# Side-chain swaps in a minibinder against a uracil-DNA glycosylase-like protein

Target, a uracil-DNA glycosylase-like domain-containing protein from Candidatus Woesearchaeota: MKKESKMNNKLLLIGGYPKGYEEPFHTKTPSGKILRGILKKNKIEAVLFDLWCNEKEENREKLSSKIKLKLLEYHKKGFILVALGRKVQRVLNNYSLPCNYLPHPASRNKNLVLDLEKGLRELNGKL

Starting binder: NELTEEERRRRERRRVLQQLRLLADIAVDMARESAENGGRPPSPDIIRALVNTLIDLVRQLRAVL

Predicted starting complex, target first:
């Protein structure tokens, strides 16, 4: 059996902080339900990642050297870095780390959630 | 839009050099964070990840010279 002939991009979906749960975009959060639902519906594989450990650190908007190194490692490995929301995008741009922007999955605007799904499909199918 | 082999190599070289610059900045940040935290060094795992990333980027750079 031939290894998958259709190559999907490697996606790193970057959020803020895990909201008291042990993983990014936990299924019990509104954002986690929406994001993971989109990924499952569209059969998109992605690594989910948070920049901060809690709300206090997110409000400071400073990235530790450990987090910067992890992001660089993903980028070097060929992952497409995807900032979910404008805050994450701004913070990553401050460190000159190239990233794509998509709307945050907890947006109350349904058009933004549709834009998120469309963007994820487009990024997943490149290459 | 197809790229010539030479243009593809130049873009890859630029990407690797930019990543090396970012890695150097991260190393400086680690030193600053250590100084701010009573001189505590980064964990061995973090140091190993930094060194492995450097080695890998140098190898990638050599491949596109």
């Amino acid at each position: 059996m031939k290894k998958e002939s259709k190559m999907n991009n490697k996606l790193l979906l970057i959020g803020g902080y895990p909201k008291g749960y042990e993983e990014p975009f936990h299924t019990k959060t509104p954002s986690g339900k929406i994001l993971r639902g989109i990924l499952k519906k569209n059969k998109i594989e992605a690594v989910l990642f948070d920049l901060w450990c809690n709300e206090k650190e997110e409000n400071r908007e400073k990235l530790s050297s450990k987090i910067k190194l992890k992001l660089l490692e993903y980028h070097k490995k060929g992952f497409i870095l995807v900032a979910l929301g404008r805050k994450v995008q701004r913070v990553l741009n401050n460190y000159s780390l190239p990233c794509n922007y998509l709307p945050h999955p907890a947006s109350r605007n349904k058009n933004l959630v549709l834009d998120l799904e469309k963007g994820l499909r487009e990024l997943n199918g490149k290459l | 839009n197809e790229l010539t082999e030479e243009e593809r190599r130049r873009r890859e070289r630029r990407r690797v050099l930019q990543q090396l610059r970012l890695l150097a900045d991260i190393a400086v940040d680690m030193a600053r964070e250590s100084a701010e935290n009573g001189g505590r060094p980064p964990s061995p795992d973090i140091i190993r990840a930094l060194v492995n990333t450097l080695i890998d980027l140098v190898r990638q750079l050599r491949a596109v010279l």

The site centers on a helical stretch of the target, where nonpolar Leu69 and Leu72 lie among Ser65, Lys66, Lys68, His75 and Lys76. The binder's first helix lays Leu23, Ile26 and Met30 against it, with polar contacts from Gln19, Asp29 and Glu33. The second helix contributes Ile46, Leu50, Thr53, Asp56 and Leu57.

All structures and binding outcomes here are computed, and none is measured. Each trial is compared with the parent, the best design up to that point. Swaps are always in the binder.

## Trial 1

Isoleucine 26 to arginine, alanine 49 to valine and glutamine 60 to asparagine sharply reduce predicted binding. The variant has no reliable pose. In the parent, Ile26 rests against target Ser65, Lys68, Leu69 and Leu72, while Ala49 and Gln60 only graze the surface. Arginine would bring positive charge onto the leucines and next to Lys68, making it the likeliest cause.

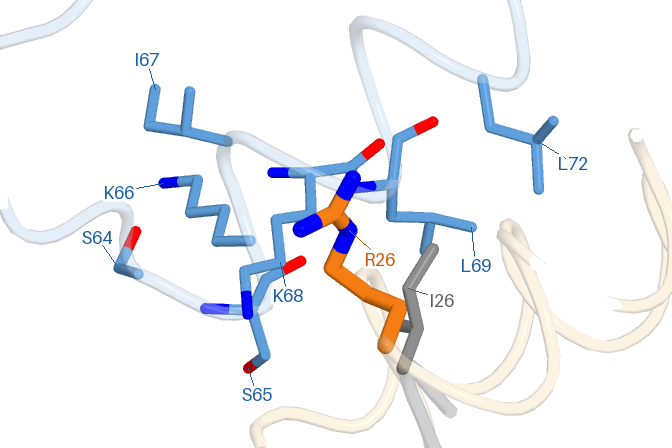
Isoleucine 26 to arginine, overlaid on the parent's pose near target Lys68, Leu69 and Leu72, with the old side chain gray, the new one orange and target residues blue. The close-ups each come from a single predicted structure, whose polar contacts are dashed; the text counts only contacts that most of the models share.

## Trial 2

With isoleucine 26 to leucine, isoleucine 46 to leucine and leucine 50 to tyrosine, predicted binding is essentially unchanged. Leu26 keeps most of the old contacts but loses target Leu72. Leu46 moves from target Lys66 to Leu69, which Tyr50 now only brushes. The face stays largely hydrophobic, which may explain the tolerance. The parent stays.

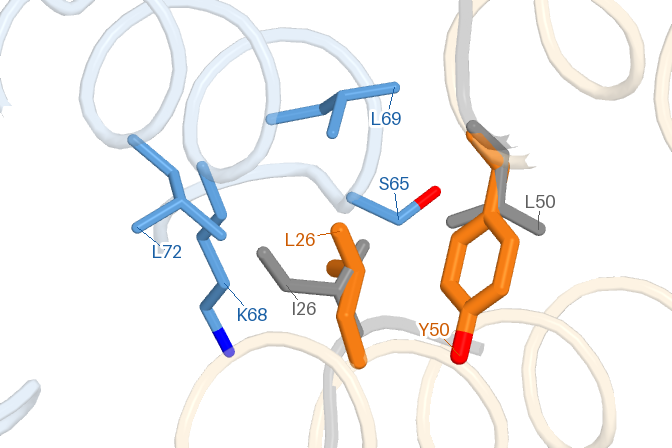
Isoleucine 26 to leucine and leucine 50 to tyrosine, beside target Ser65, Lys68, Leu69 and Leu72.

## Trial 3

Predicted affinity falls steeply on swapping aspartate 29 to threonine, glutamate 33 to aspartate and leucine 57 to tryptophan. No dependable pose emerges. Threonine cannot keep Asp29's salt bridge to target Lys68, and aspartate may be too short for Glu33's hydrogen bonds to Ser65 and its backbone. Tryptophan also adds bulk where Leu57 meets target Lys76. Any of these could contribute.

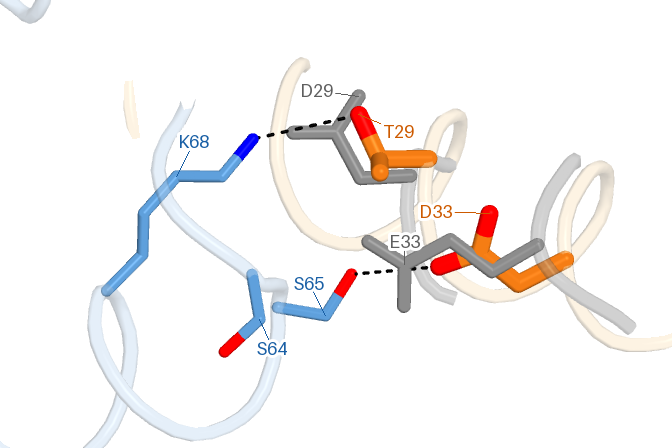
Glutamate 33 to aspartate and aspartate 29 to threonine, near target Ser64, Ser65 and Lys68.

## Trial 4

Leucine 23 to tryptophan and glutamine 60 to tyrosine leave predicted binding greatly reduced. The binder cannot be placed with confidence. The parent's Leu23 sits against target Leu72, where an indole ring may not fit, although the new ring at position 60, near target Lys76, could share the blame.

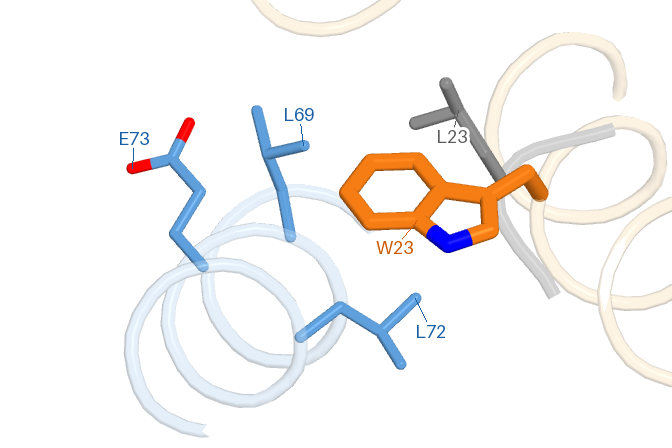
Leucine 23 to tryptophan, with target Leu69, Leu72 and Glu73.

## Trial 5

The swaps glutamate 33 to serine and alanine 49 to leucine bring a large fall in predicted affinity. The pose is uncertain. Serine probably cannot span the distance over which Glu33 hydrogen-bonds to target Ser65. Leucine may also crowd the spot where Ala49 skims target Leu69 and Glu73.

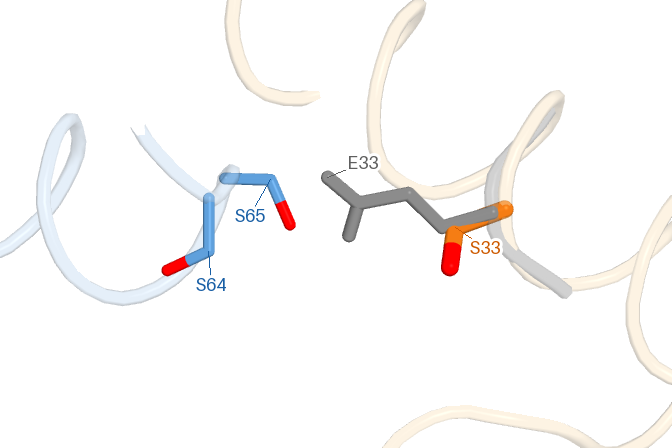
Glutamate 33 to serine, overlaid on the parent's pose beside target Ser64 and Ser65.

## Trial 6

After leucine 22 to isoleucine and leucine 50 to phenylalanine, predicted binding is improved. Leu22 only grazed the target, whereas Ile22 settles against Leu72 and the loop residue Leu97. Phe50 makes less contact with target Leu69 than leucine did, and binder Met30 loosens from Ser65. The contacts suggest that isoleucine's branching fits the leucine patch better, though the swaps are not tested apart. Both carry forward.

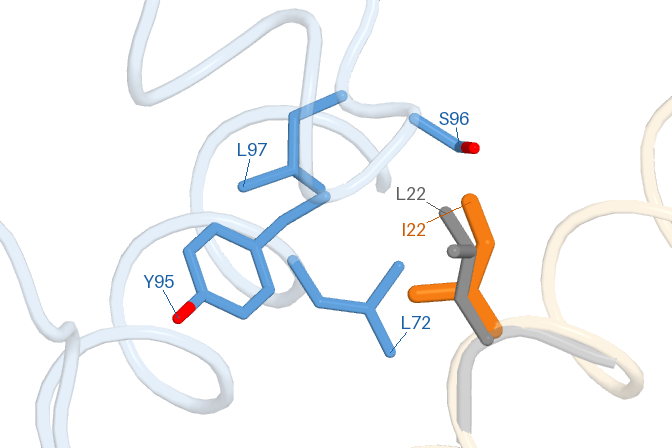
Leucine 22 to isoleucine, among target Leu72, Tyr95, Ser96 and Leu97.

## Trial 7

Isoleucine 22 to lysine and isoleucine 26 to arginine cause predicted affinity to fall sharply. No credible pose remains. The two isoleucines cover target Leu69, Leu72 and Leu97, and charged replacements would be costly to bury there, especially beside Lys68.

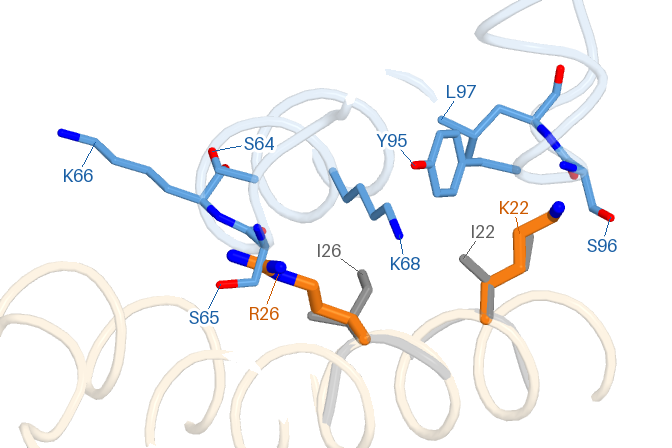
Isoleucine 26 to arginine and isoleucine 22 to lysine, overlaid on the parent's pose near target Lys68, Tyr95 and Leu97.

## Trial 8

With leucine 23 to proline and methionine 30 to phenylalanine, predicted binding is heavily reduced. The binder's placement is unresolved. Proline removes the leucine that meets target Leu72 and, lacking a backbone NH, probably disturbs the first helix. Met30 has only a glancing contact with target Ser65, and the effect of a ring there is unclear.

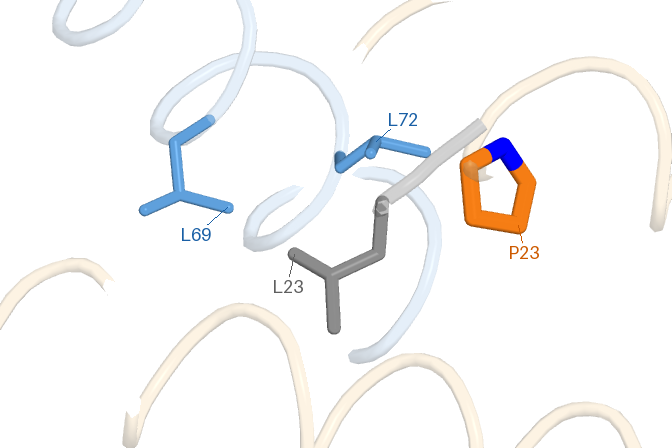
Leucine 23 to proline, next to target Leu69 and Leu72.

## Trial 9

Predicted affinity falls a long way with isoleucine 22 to aspartate and aspartate 56 to tryptophan. There is no trustworthy pose to inspect. Asp22 would press a carboxylate against target Leu72 and Leu97, while Trp56 gives up the salt bridge to target Lys76. Both changes look chemically unfavorable.

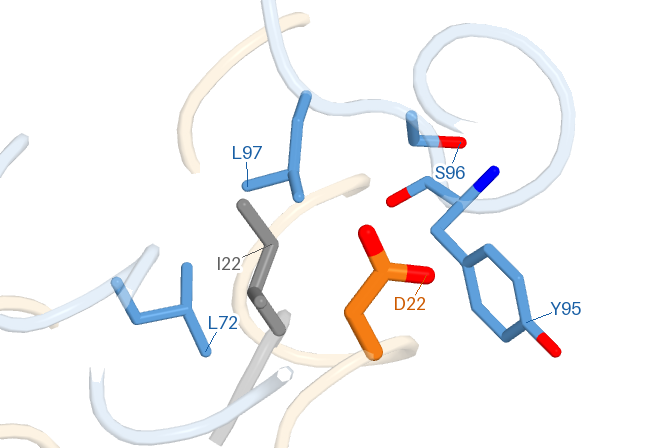
Isoleucine 22 to aspartate, with target Leu72, Tyr95, Ser96 and Leu97.

## Trial 10

Swapping isoleucine 46 to leucine and glutamine 60 to arginine improves predicted binding. Leu46 lies against target Lys66, as isoleucine did. Arg60 puts a positive charge near target Lys76, which would ordinarily repel, so the direct contacts do not explain the gain. A small adjustment in fit may help: binder Arg15 gains a hydrogen bond to the backbone of target His75, and Thr53 reaches Leu69. This variant becomes the parent.

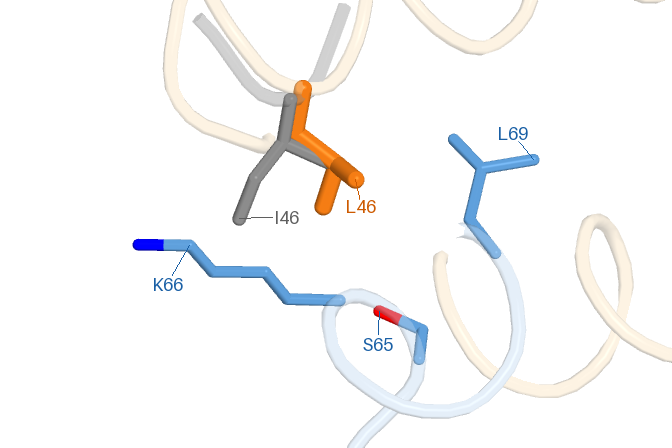
Isoleucine 46 to leucine, beside target Ser65, Lys66 and Leu69.

## Trial 11

Leucine 23 to tyrosine and glutamate 36 to tyrosine strongly reduce predicted binding. Tyr23 still contacts target Leu72, but Tyr36 loses the salt bridge that this parent's Glu36 makes with target Lys62 and finds no lasting replacement. The lost charge pair may matter, as may a poorer fit of the ring at 23.

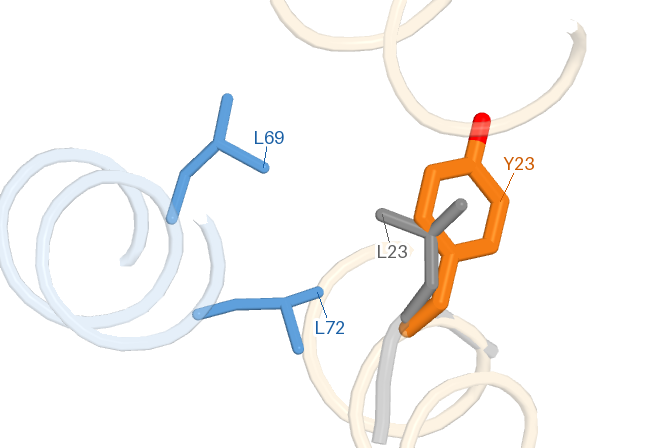
Leucine 23 to tyrosine, near target Leu69 and Leu72.

## Trial 12

When glutamine 19 to methionine, isoleucine 22 to glutamine and arginine 60 to glutamate are combined, predicted affinity falls markedly. The pose cannot be trusted. Methionine gives up Gln19's hydrogen bond to target His75, and Gln22 would put a polar amide on Leu72 and Leu97. Glutamate ought to suit target Lys76, but any benefit is hidden.

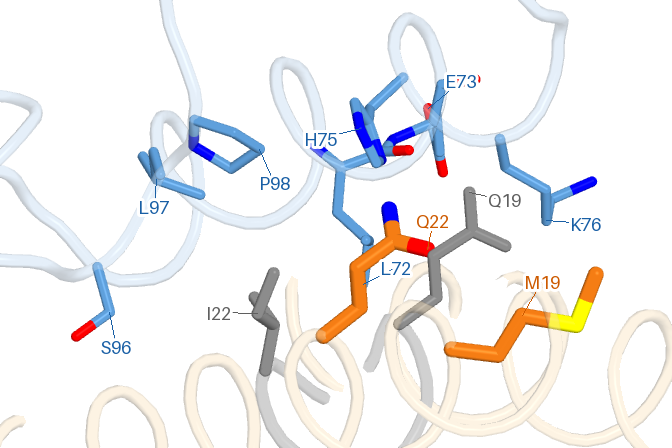
Isoleucine 22 to glutamine and glutamine 19 to methionine, overlaid on the parent's pose near target Leu72, His75, Lys76 and Leu97.

## Trial 13

Predicted affinity rises with glutamine 19 to methionine, aspartate 29 to serine and valine 51 to threonine. Met19 keeps glutamine's packing against target Leu72, His75 and Lys76 without the hydrogen bond, and binder Arg15 also loses its bond to His75. Ser29 trades the salt bridge to target Lys68 for a hydrogen bond, while position 51 remains off the interface.

A nonpolar chain may suit the surface around Leu72 better, though no swap earns the credit alone. Methionine's presence here also points suspicion in trial 12 toward its partners. All three swaps are kept.

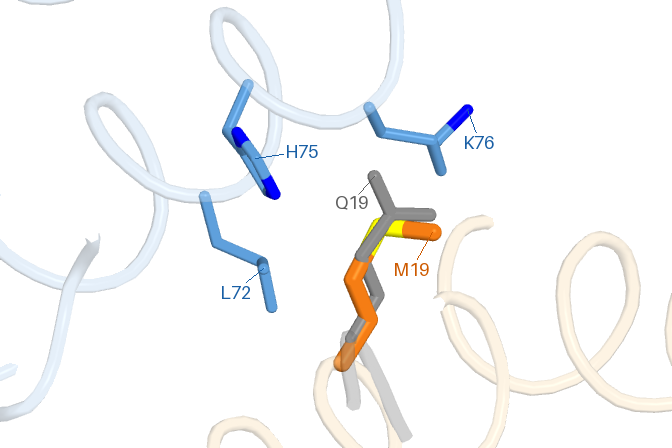
Glutamine 19 to methionine, with target Leu72, His75 and Lys76.

## Trial 14

Arginine 15 to leucine, glutamate 33 to valine and phenylalanine 50 to isoleucine greatly reduce predicted binding. Leu15 gains packing on target His75 and Ile50 on Leu69, but Val33 loses its hold on target Ser65 entirely. As with aspartate and serine at 33, the result suggests that glutamate's reach and hydrogen bonding are hard to replace.

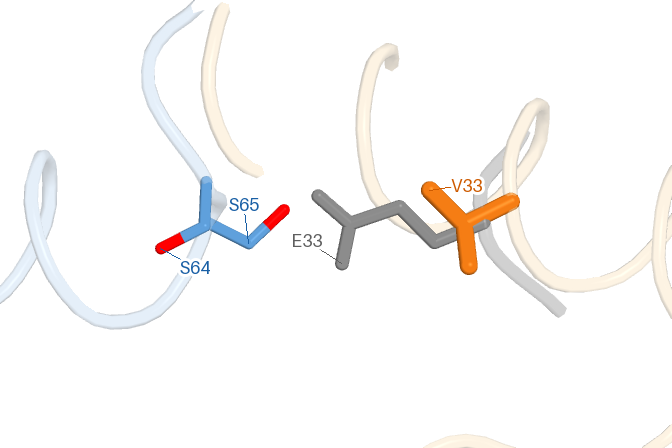
Glutamate 33 to valine, beside target Ser64 and Ser65.

## Trial 15

Isoleucine 26 to valine and phenylalanine 50 to leucine leave predicted binding about level. The shorter Val26 retains target Lys68 and Leu69 but lets go of Leu72 and Tyr95. Leu50, like phenylalanine, only skims Leu69. Possibly in compensation, binder Asp25 forms a salt bridge with Lys68, and Ser29 and Met30 close in on Ser65. The parent is retained.

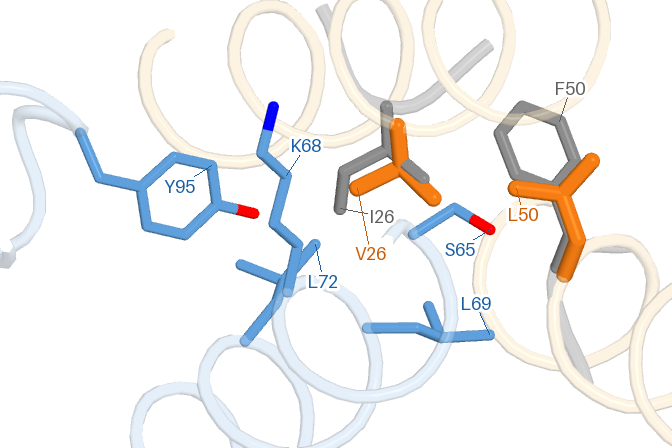
Isoleucine 26 to valine and phenylalanine 50 to leucine, near target Lys68, Leu69, Leu72 and Tyr95.

## Trial 16

A steep fall in predicted affinity follows methionine 30 to glutamine, alanine 49 to leucine and aspartate 56 to lysine. Gln30 hydrogen-bonds to target Ser65 and Leu49 packs against Leu69, but Lys56 replaces the salt bridge to target Lys76 with like charges. Binder Glu33 also loses its hydrogen bonds to Ser65, and Ile26 leaves Leu72. The extra packing may come at the cost of shifting the first helix.

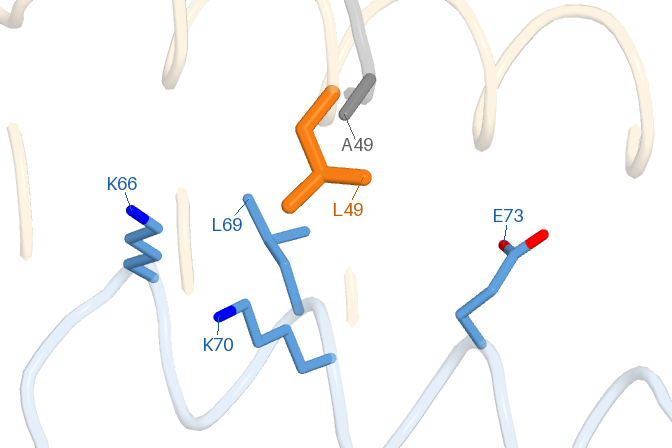
Alanine 49 to leucine, among target Lys66, Leu69, Lys70 and Glu73.

## Trial 17

With alanine 27 to glycine and serine 43 to proline, predicted binding holds roughly steady. Neither the first-helix position 27 nor the loop position 43 has a persistent target contact before or after, which probably explains the tolerance. Binder Leu46 picks up target Leu69 with no evident benefit, and the swaps are dropped.

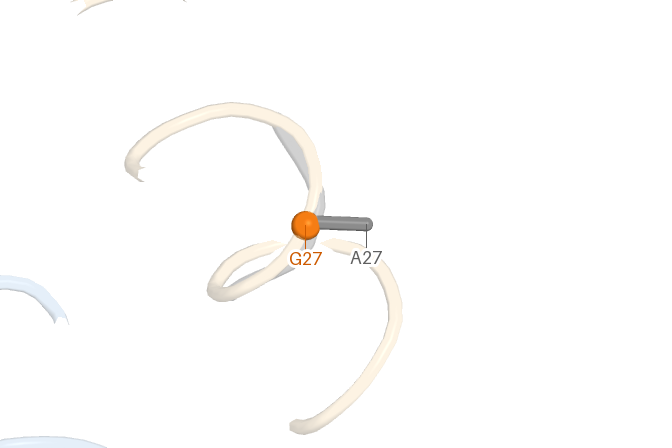
Alanine 27 to glycine, with no target residue close enough to draw.

## Trial 18

Predicted binding is much reduced by isoleucine 26 to threonine, leucine 57 to histidine and arginine 60 to serine. Thr26 loses target Leu72 and Tyr95 while touching Ser65. His57 still meets target Lys76 and Ser60 hydrogen-bonds to it, but binder Met19 and Thr53 slip off that lysine. The similarly sized valine loses the same contacts at 26 in trial 15 without a penalty, so threonine's hydroxyl or the second-helix swaps are likelier causes than size.

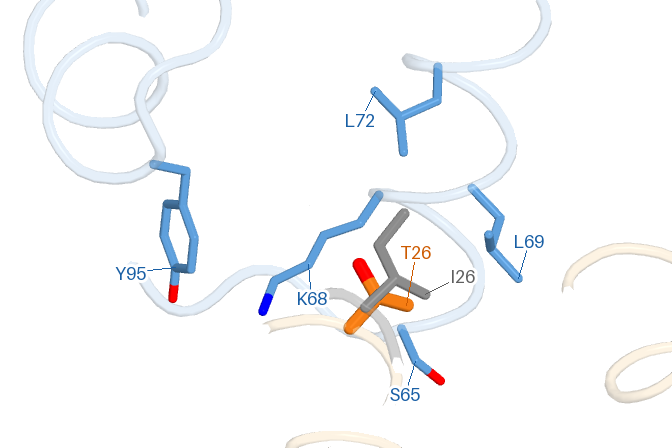
Isoleucine 26 to threonine, with target Ser65, Lys68, Leu69, Leu72 and Tyr95.

## Trial 19

Glutamine 18 to arginine, isoleucine 22 to leucine and arginine 60 to tyrosine make predicted affinity fall sharply. No convincing pose is found. The parent's Ile22 packs against target Leu72, Tyr95 and Leu97, while Gln18 grazes Ser96 and Arg60 grazes Lys76. The starting binder holds a pose with Leu22, so that reversal alone seems insufficient. Arg18 or Tyr60, the latter also present in trial 4, may contribute.

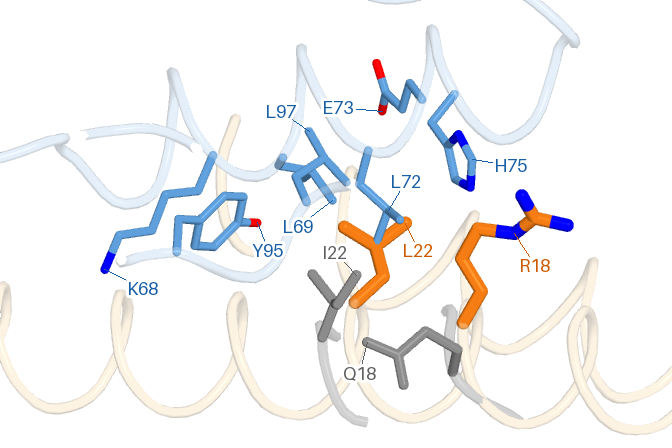
Isoleucine 22 to leucine and glutamine 18 to arginine, overlaid on the parent's pose near target Leu72, His75, Tyr95 and Leu97.

## The final design

The best design is the one from trial 13: NELTEEERRRRERRRVLQMLRILADIAVSMARESAENGGRPPSPDLIRAFTNTLIDLVRRLRAVL

It carries Ile22 and Phe50 from trial 6, Leu46 and Arg60 from trial 10, and Met19, Ser29 and Thr51 from trial 13. Its predicted binding is greatly improved over the start, and its interface is modelled with confidence.

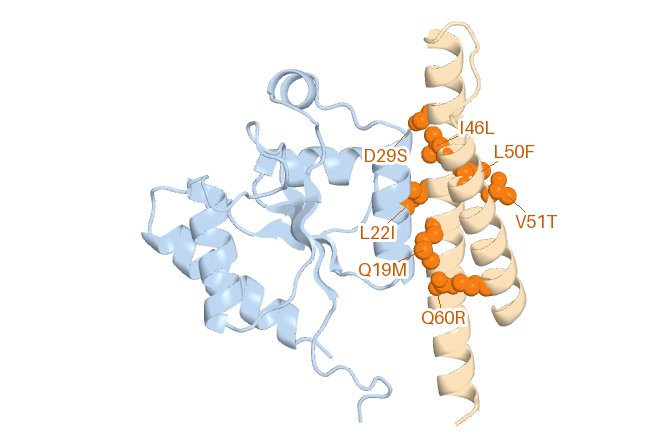
The final complex, with the target pale blue, the binder pale orange and side chains that differ from the start as orange spheres.

## What this target wants

The predictions favor an aliphatic face on the binder's first helix, with Met19, Ile22, Leu23 and Ile26 converging on target Leu72 and extending to Leu69, Tyr95 and Leu97. Isoleucine is the favored residue at 22, while 26 also accepts leucine or valine in the combinations tried.

Around this core, they favor Glu33 hydrogen-bonding to target Ser65 and Asp56 pairing with target Lys76. Serine suffices at 29 as a partner for Lys68. On the second helix, Leu46 packs against target Lys66, Thr53 against Leu69 and Lys76, and Leu57 against Lys76. Position 50 tolerates several largely nonpolar side chains.

The predictions disfavor designs with charged or polar residues at 22 or 26, aromatics or proline at 23, shorter side chains at 33, larger ones at 49, or loss of the acid at 56. Because every trial combines swaps, these are patterns across variants, and no single swap's effect is isolated.